# Shaping a minibinder against a thermal regulator protein

A tryptophan on the last helix of the target lies amid the binding site, which takes in both ends of the target chain. The target is the lineage-specific thermal regulator protein from the Terrabacteria group, or possibly one domain of it. The binder is a helical minibinder of 93 residues.

Target sequence: MILKLLLERDRYGYEIVKLINQNSGGEYELKEATMYSSVKRLETDGDIEWYWGDESQGGRRKYFRITEKGKSVYARNKSNWEYAKRVLDNLL

Starting binder: GREEQLDYALEEIEEALAEIVEHEGDEKLVKKLLRKVLKYVREVARVVKKVSPKIHRKAKARLEAIVKFHLELMSNKNALRVIRVLEKVLAEQ

Predicted structure:
């Protein structure tokens, strides 16, 4: 979820929350606090990093960027999820 | 009713997965949490067979989102352990 969005391009935190909630189709709502704690976990693990954007309107924004480690983690996560999805499809 | 049973089980799964992410170094706790995931995935699998198609689709989509989100945050080791729990419940069908 988060790593896929950052693989596409660097994004600020509010954008990440909006896109995840939009993409869930309303069946799972990611709370903003949960999103920020998850981003912090990914940063701590070295999967993403952040920098201050240089946009002047509305003040500075934190932009998040996937790291090279994060790209490898994404590939693993995608494989694990694709398998888990197949199991869930047969189970439910 | 059955929708409340599903909501409760899904909340327990979500909480257990979040605790695994938080406490990955505590092997005794992780094992306990994996047993809790097993218990409540069994409950979801049992109850979804007895509800309307609309409630079934909603519960399935919610469980998928819960699992997808937390697998992204786990170590590969614990992600595979969660997947094995799902496989175990499927094998019991």
């Amino acid at each position: 979820m988060i790593l896929k969005l950052l693989l596409e391009r660097d994004r600020y935190g509010y954008e990440i929350v909006k896109l995840i909630n939009q993409n869930s189709g309303g069946e799972y709502e990611l709370k903003e606090a949960t999103m920020y704690s998850s981003v912090k976990r990914l940063e701590t693990d070295g999967d993403i990093e952040w920098y201050w954007g240089d946009e002047s309107q509305g003040g500075r924004r934190k932009y998040f960027r996937i790291t090279e480690k994060g790209k490898s983690v994404y590939a693993r996560n995608k494989s694990n999820w694709e398998y888990a999805k197949r199991v869930l499809d047969n189970l439910l | 009713g059955r929708e409340e049973q599903l909501d409760y089980a899904l909340e327990e799964i979500e909480e257990a997965l979040a605790e695994i992410v938080e406490h990955e170094g505590d092997e005794k706790l992780v094992k306990k949490l994996l047993r809790k995931v097993l218990k409540y995935v069994r409950e979801v699998a049992r109850v979804v067979k007895k509800v309307s198609p609309k409630i079934h689709r909603k519960a399935k989509a919610r469980l998928e989102a819960i699992v997808k989100f937390h697998l992204e945050l786990m170590s590969n080791k614990n992600a595979l352990r969660v997947i094995r729990v799902l496989e175990k419940v499927l094998a019991e069908q």

The structures and binding effects here are computed, so treat them as plausible estimates rather than measurements.

At the start, binder helix 3 runs past target M1, Y28 and W81, while helix 4 lies along the target's last helix. Helix 1 reaches target Y28 and R41. Each step makes one change to the reference, meaning the best binder design so far.

## Around target R41

Q: Step 1 is E22K. Binder E22, in helix 1, only grazes target R41. Does reversing its charge compromise predicted binding?

A: No, predicted binding is intact, and the reference stays. K22 also just grazes R41, and elsewhere binder E87 gains contact with target V87. The side chain at 22 is probably too loosely engaged for its charge to matter.

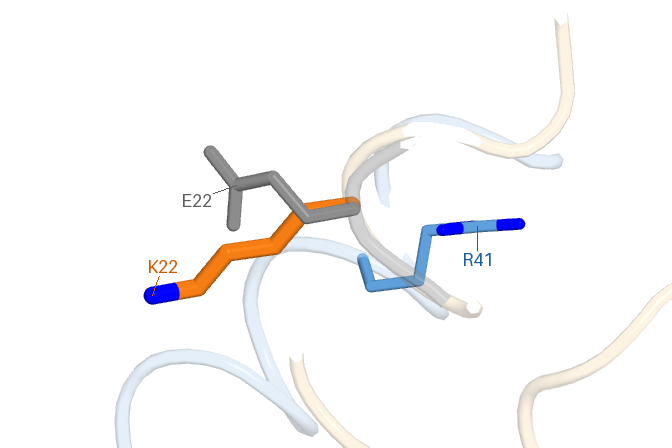
E22K beside target R41, with the old side chain in gray, the new one in orange and the target in blue. Here and below, any dashes link polar atoms that lie close in one sampled model; some don't hold up in repeat predictions, and the text doesn't count them.

Q: Step 2 is S75Y, at a binder loop residue with no lasting target contact. Would swapping the reference for this variant improve modelled binding?

A: No, it is a lateral move, and S75 stays. The tyrosine rests against target R41, while binder E72 loses its packing against target I2. An added contact need not bring a net gain.

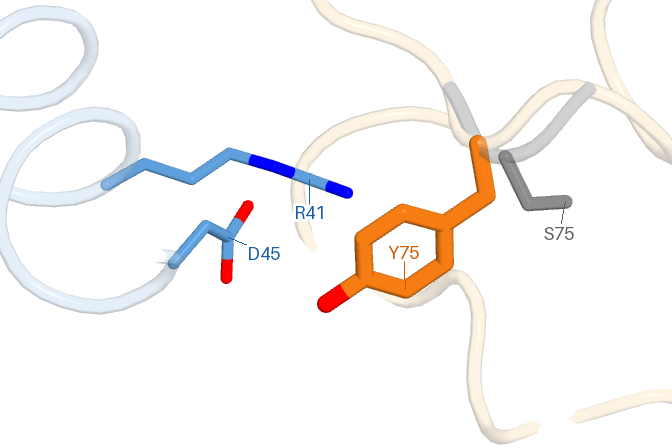
S75Y with target R41 and D45.

Q: Step 3, E22A, trims the glutamate that skims target R41 down to a methyl group. What is the predicted consequence for binding?

A: None. A22 remains at the fringe of R41, and binder E72 again loses packing against target I2. Glutamate, lysine and alanine fare alike, which suggests that this side chain contributes little. The reference keeps E22.

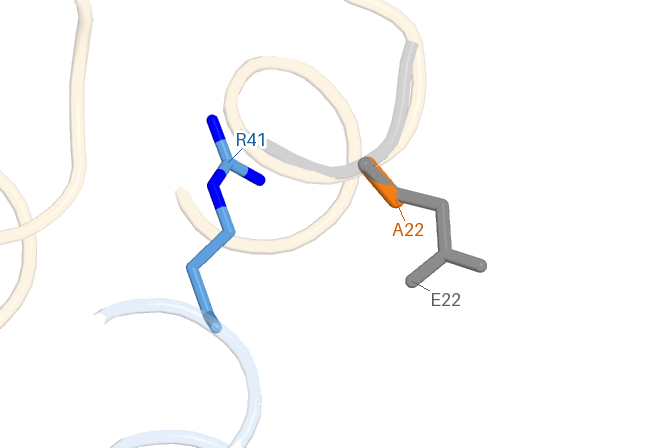
E22A with target R41.

## Helix 3 beside target W81 and E27

Q: Step 4 is K68E. Binder K68 lies against target M1 and W81. Is the target expected to be bound less tightly afterward?

A: No, the prediction is tighter binding, and K68E enters the reference. E68 touches the same residues, so contacts alone do not explain the gain. One possibility is that a positive charge is unwelcome so near the target's amino terminus, in a site that also includes target K4 and K85.

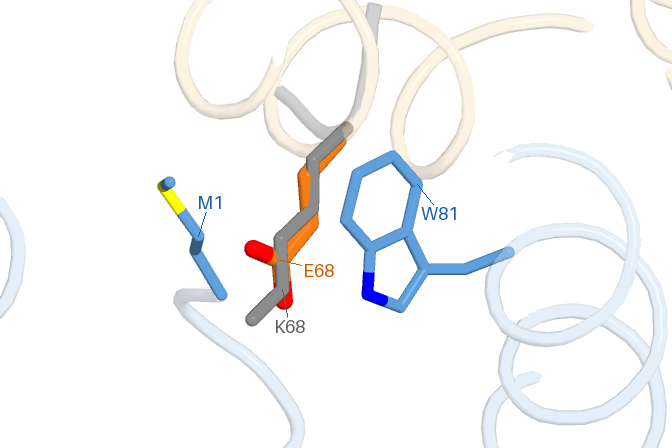
K68E with target M1 and W81.

Q: Step 5 is R62E, at an arginine that only brushes target E27. Quick question: is the binder predicted to bind better?

A: No, it is predicted to bind worse, so R62 stays. E62 is just as marginal a neighbour of E27. Charges act beyond direct contact, however, and the change may turn a mild attraction into repulsion between carboxylates.

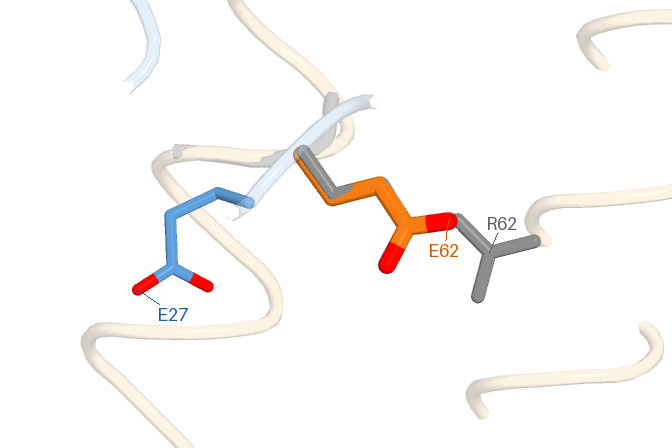
R62E with target E27.

Q: Step 6, E68I, replaces the glutamate now resting on target M1 and W81. Does the modelled binder become less sticky toward the target?

A: No, it is predicted to be about equally sticky, and E68 stays. Isoleucine keeps both partners. Binder H56 and L63 gain contact with target L92, and binder E64 with target L88, while E64 and V67 leave target W81. Since a neutral residue does as well as glutamate, the gain in step 4 probably owes more to removing lysine than to adding negative charge.

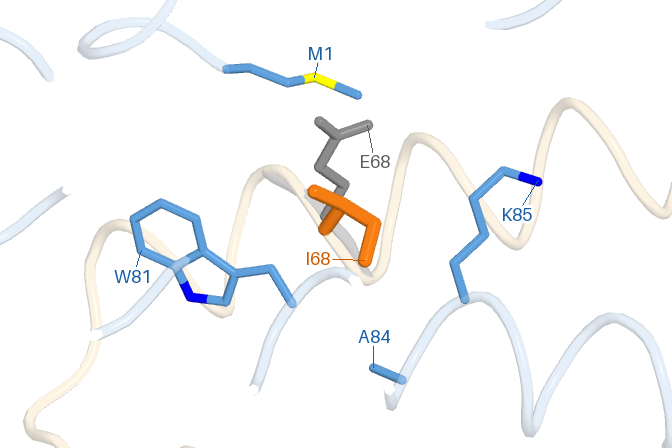
E68I with target M1, W81, A84 and K85.

## The target's C-terminal end

Q: Step 7 is Q93M. Q93, the binder's last residue, leans on target L91. Does methionine here compromise predicted binding?

A: It does not, but neither does it help, so Q93 stays. M93 still meets L91, and binder L63 picks up target L92. A chain end is often mobile, which may limit the value of a greasier side chain.

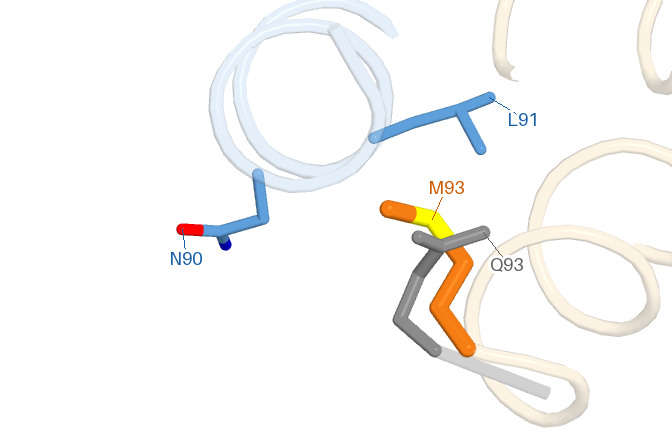
Q93M with target N90 and L91.

Q: Step 8 is A45L, in helix 2, where the alanine touches target L91. Would trading the reference for this variant improve computed binding?

A: No, it is a sideways move, and A45 stays. Leucine reaches both target L91 and L92, and binder H56 gains a hydrogen bond to the L92 backbone, but binder Q93 loses L91. The extra bulk seems to redistribute packing without improving it.

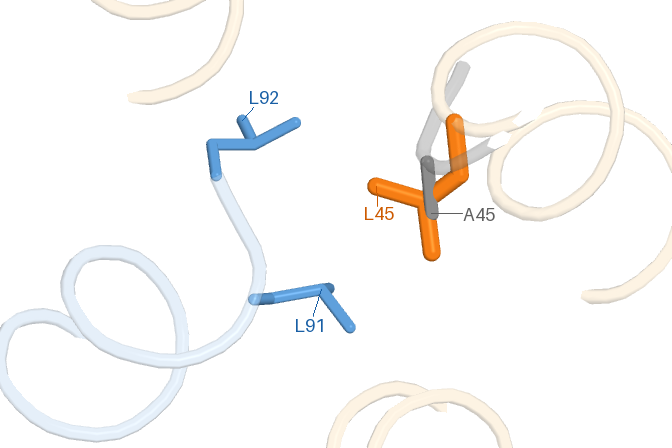
A45L with target L91 and L92.

Q: Step 9 is L90Y. Binder L90, in helix 4, sits against target V87, N90 and L91. What verdict describes the expected effect on binding?

A: None. Tyrosine keeps N90 and L91 but gives up V87, which suggests that this contact is dispensable and that the edge of the site has room for a ring. The reference keeps L90.

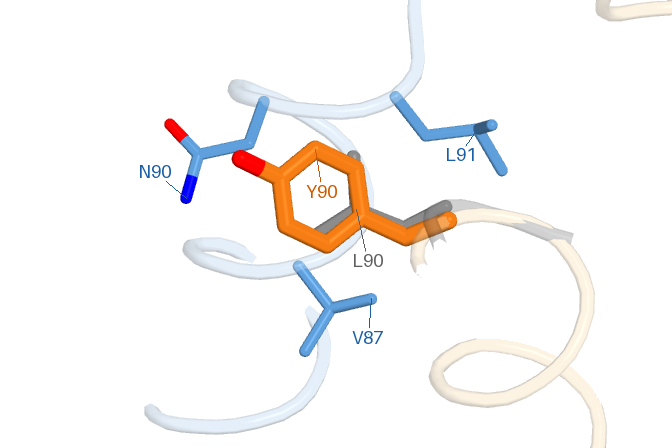
L90Y with target V87, N90 and L91.

## The target's N-terminal end

Q: Step 10 is F69L, in helix 3. In the reference, F69 contacts target M1, I2, Y28, L30 and T34. Is the target predicted to be held less tightly afterward?

A: No, the prediction is a tighter hold, and F69L joins K68E in the reference. L69 touches only M1 and I2. The aromatic ring may be too bulky for this hollow, with the smaller leucine letting the helix sit more comfortably. Touching more residues is not the same as fitting well.

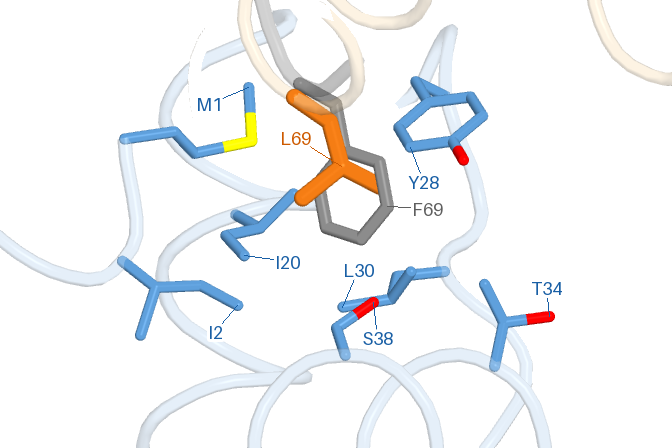
F69L with target M1, I2, I20, Y28, L30, T34 and S38.

Q: Step 11, L69M, replaces the leucine nestled against target M1 and I2. Briefly, does predicted binding go up?

A: No, it goes down, and L69 stays. Methionine keeps those partners and extends to target L30. Binder R62 gains packing against target Y28 as binder E14 loses it, and binder L73 settles against target R41. Both methionine and phenylalanine reach farther than leucine and fare worse, so a compact, branched shape probably suits this spot.

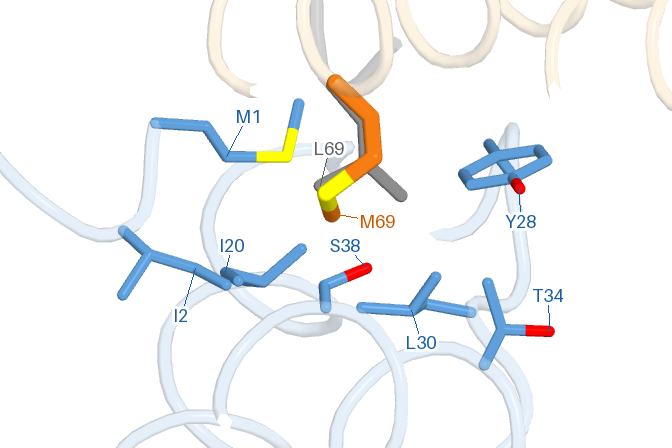
L69M with target M1, I2, I20, Y28, L30, T34 and S38.

Q: Step 12 is E72S. Binder E72 lies against target M1, I2 and L3 and forms hydrogen bonds to their backbone. Is the binder expected to become less sticky?

A: Yes, it is predicted to be less sticky, so E72 stays. S72 loses those hydrogen bonds and only skims target M1 and L42. Backbone NH groups at the start of a helix lack partners within it, and a carboxylate can cap them. Serine is uncharged and probably too short to do that job.

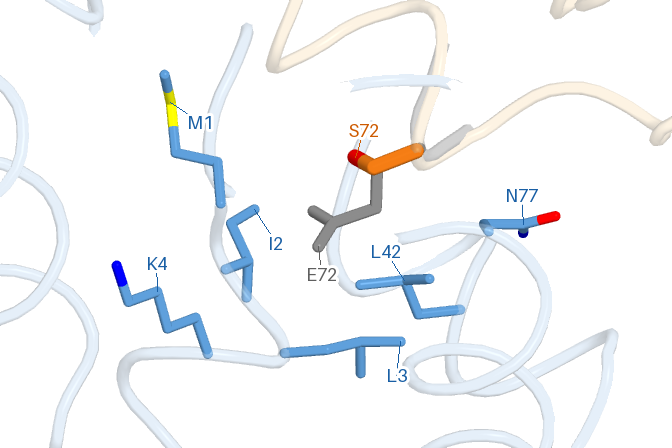
E72S with target M1, I2, L3, K4, L42 and N77.

## Along binder helices 3 and 4

Q: Step 13 is V67I, at a valine that meets target W81 and L88. Does the extra carbon compromise modelled binding?

A: No, modelled binding holds steady, and V67 stays. Isoleucine has the same partners, while binder L63 loses contact with target L88. This hydrophobic patch appears to accept either branched residue.

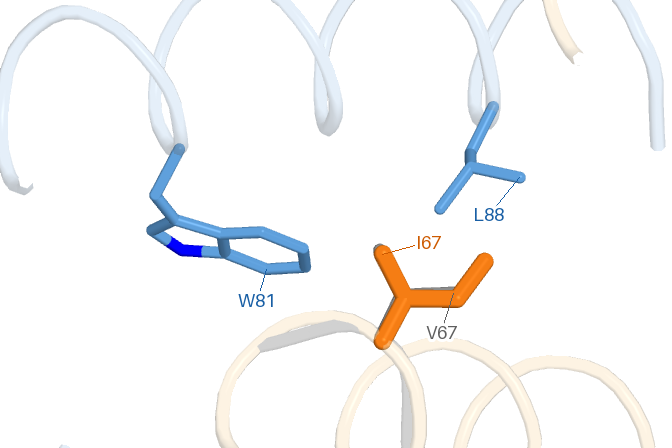
V67I with target W81 and L88.

Q: Step 14 is A65E. Binder A65 rests against target Y28. Would adopting this variant improve predicted binding?

A: No, it is a setback, and A65 stays. E65 touches target M1, S24 and Y28, and binder L73 gains packing against target R41. In helix 1, however, E14 loses its hydrogen bond and packing with target Y28, and V21 stops packing against target R41. A long, charged side chain probably crowds this space and disturbs the contacts of the neighbouring helix.

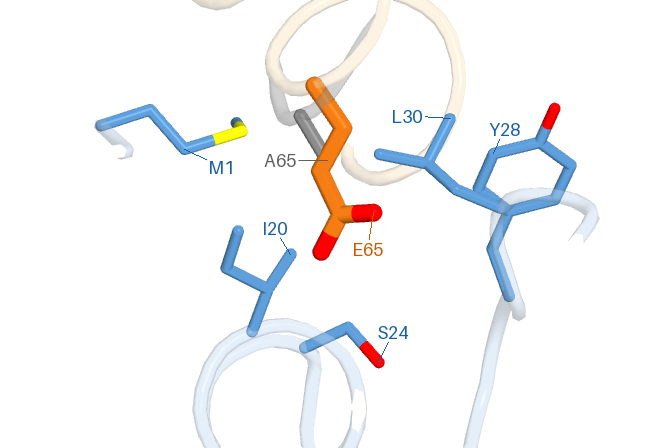
A65E with target M1, I20, S24, Y28 and L30.

Q: Step 15, L90E, puts a charge where leucine meets target V87, N90 and L91. What is the computed effect on binding?

A: None. Glutamate keeps these partners and adds a hydrogen bond to N90. Binder V41 takes over from A45 against target L91, and binder L63 gains target L92. With leucine, tyrosine and glutamate all comparable, position 90 is probably partly exposed to water. L90 stays.

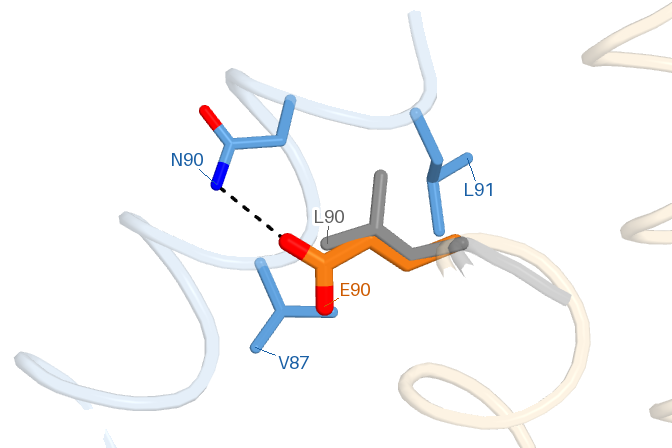
L90E with target V87, N90 and L91.

Q: Step 16 is E72R, at the glutamate that touches target M1, I2 and L3 and bonds to their backbone. Is the target expected to be bound less tightly?

A: Yes, the prediction is far weaker binding, and E72 stays. R72 touches only M1, without the hydrogen bonds. Binder V21 also loses its backbone hydrogen bond and packing with target R41, and binder A61 leaves target E27. Serine removes the cap, but arginine also brings bulk and positive charge to the positive end of a helix, which likely explains the larger loss.

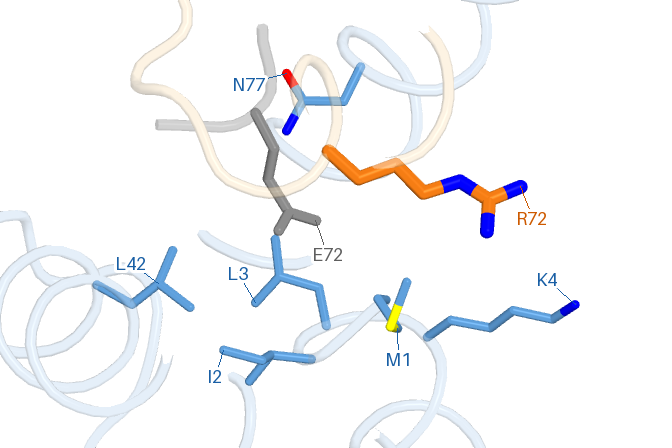
E72R with target M1, I2, L3, K4, L42 and N77.

## The whole interface

The best design carries K68E/F69L. It is predicted to bind far better than the starting binder, and its interface is modelled with confidence.

Final binder: GREEQLDYALEEIEEALAEIVEHEGDEKLVKKLLRKVLKYVREVARVVKKVSPKIHRKAKARLEAIVELHLELMSNKNALRVIRVLEKVLAEQ

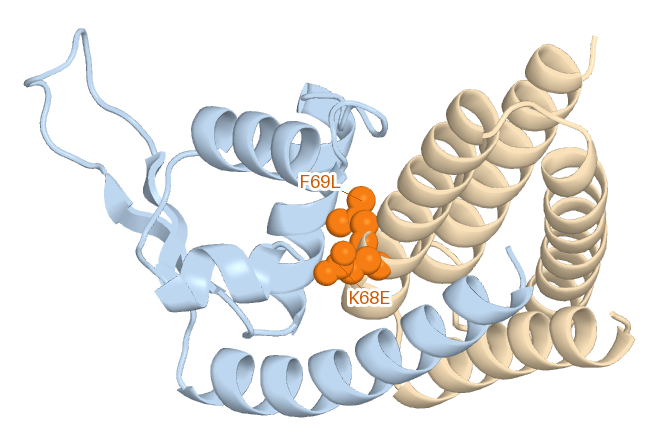
The final complex, with the target in pale blue, the binder in pale orange and the K68E/F69L side chains as orange spheres.

The predictions favor a binder whose helix 3 fits closely around the target's N-terminal end, though in a longer protein that end could look different. They favor glutamate at binder position 72 to cap the backbone of target M1 to L3, leucine at 69 against target M1 and I2, and a small alanine at 65 beside target Y28. At 68, glutamate or isoleucine is preferred to lysine. At 67, valine or isoleucine covers target W81 and L88, and at 62, arginine is preferred to glutamate near target E27.

Binder positions 22, 45, 75, 90 and 93 accept the changes tried without a predicted gain. The choices to avoid are lysine at 68, phenylalanine or methionine at 69, glutamate at 62 or 65, and serine or, above all, arginine at 72.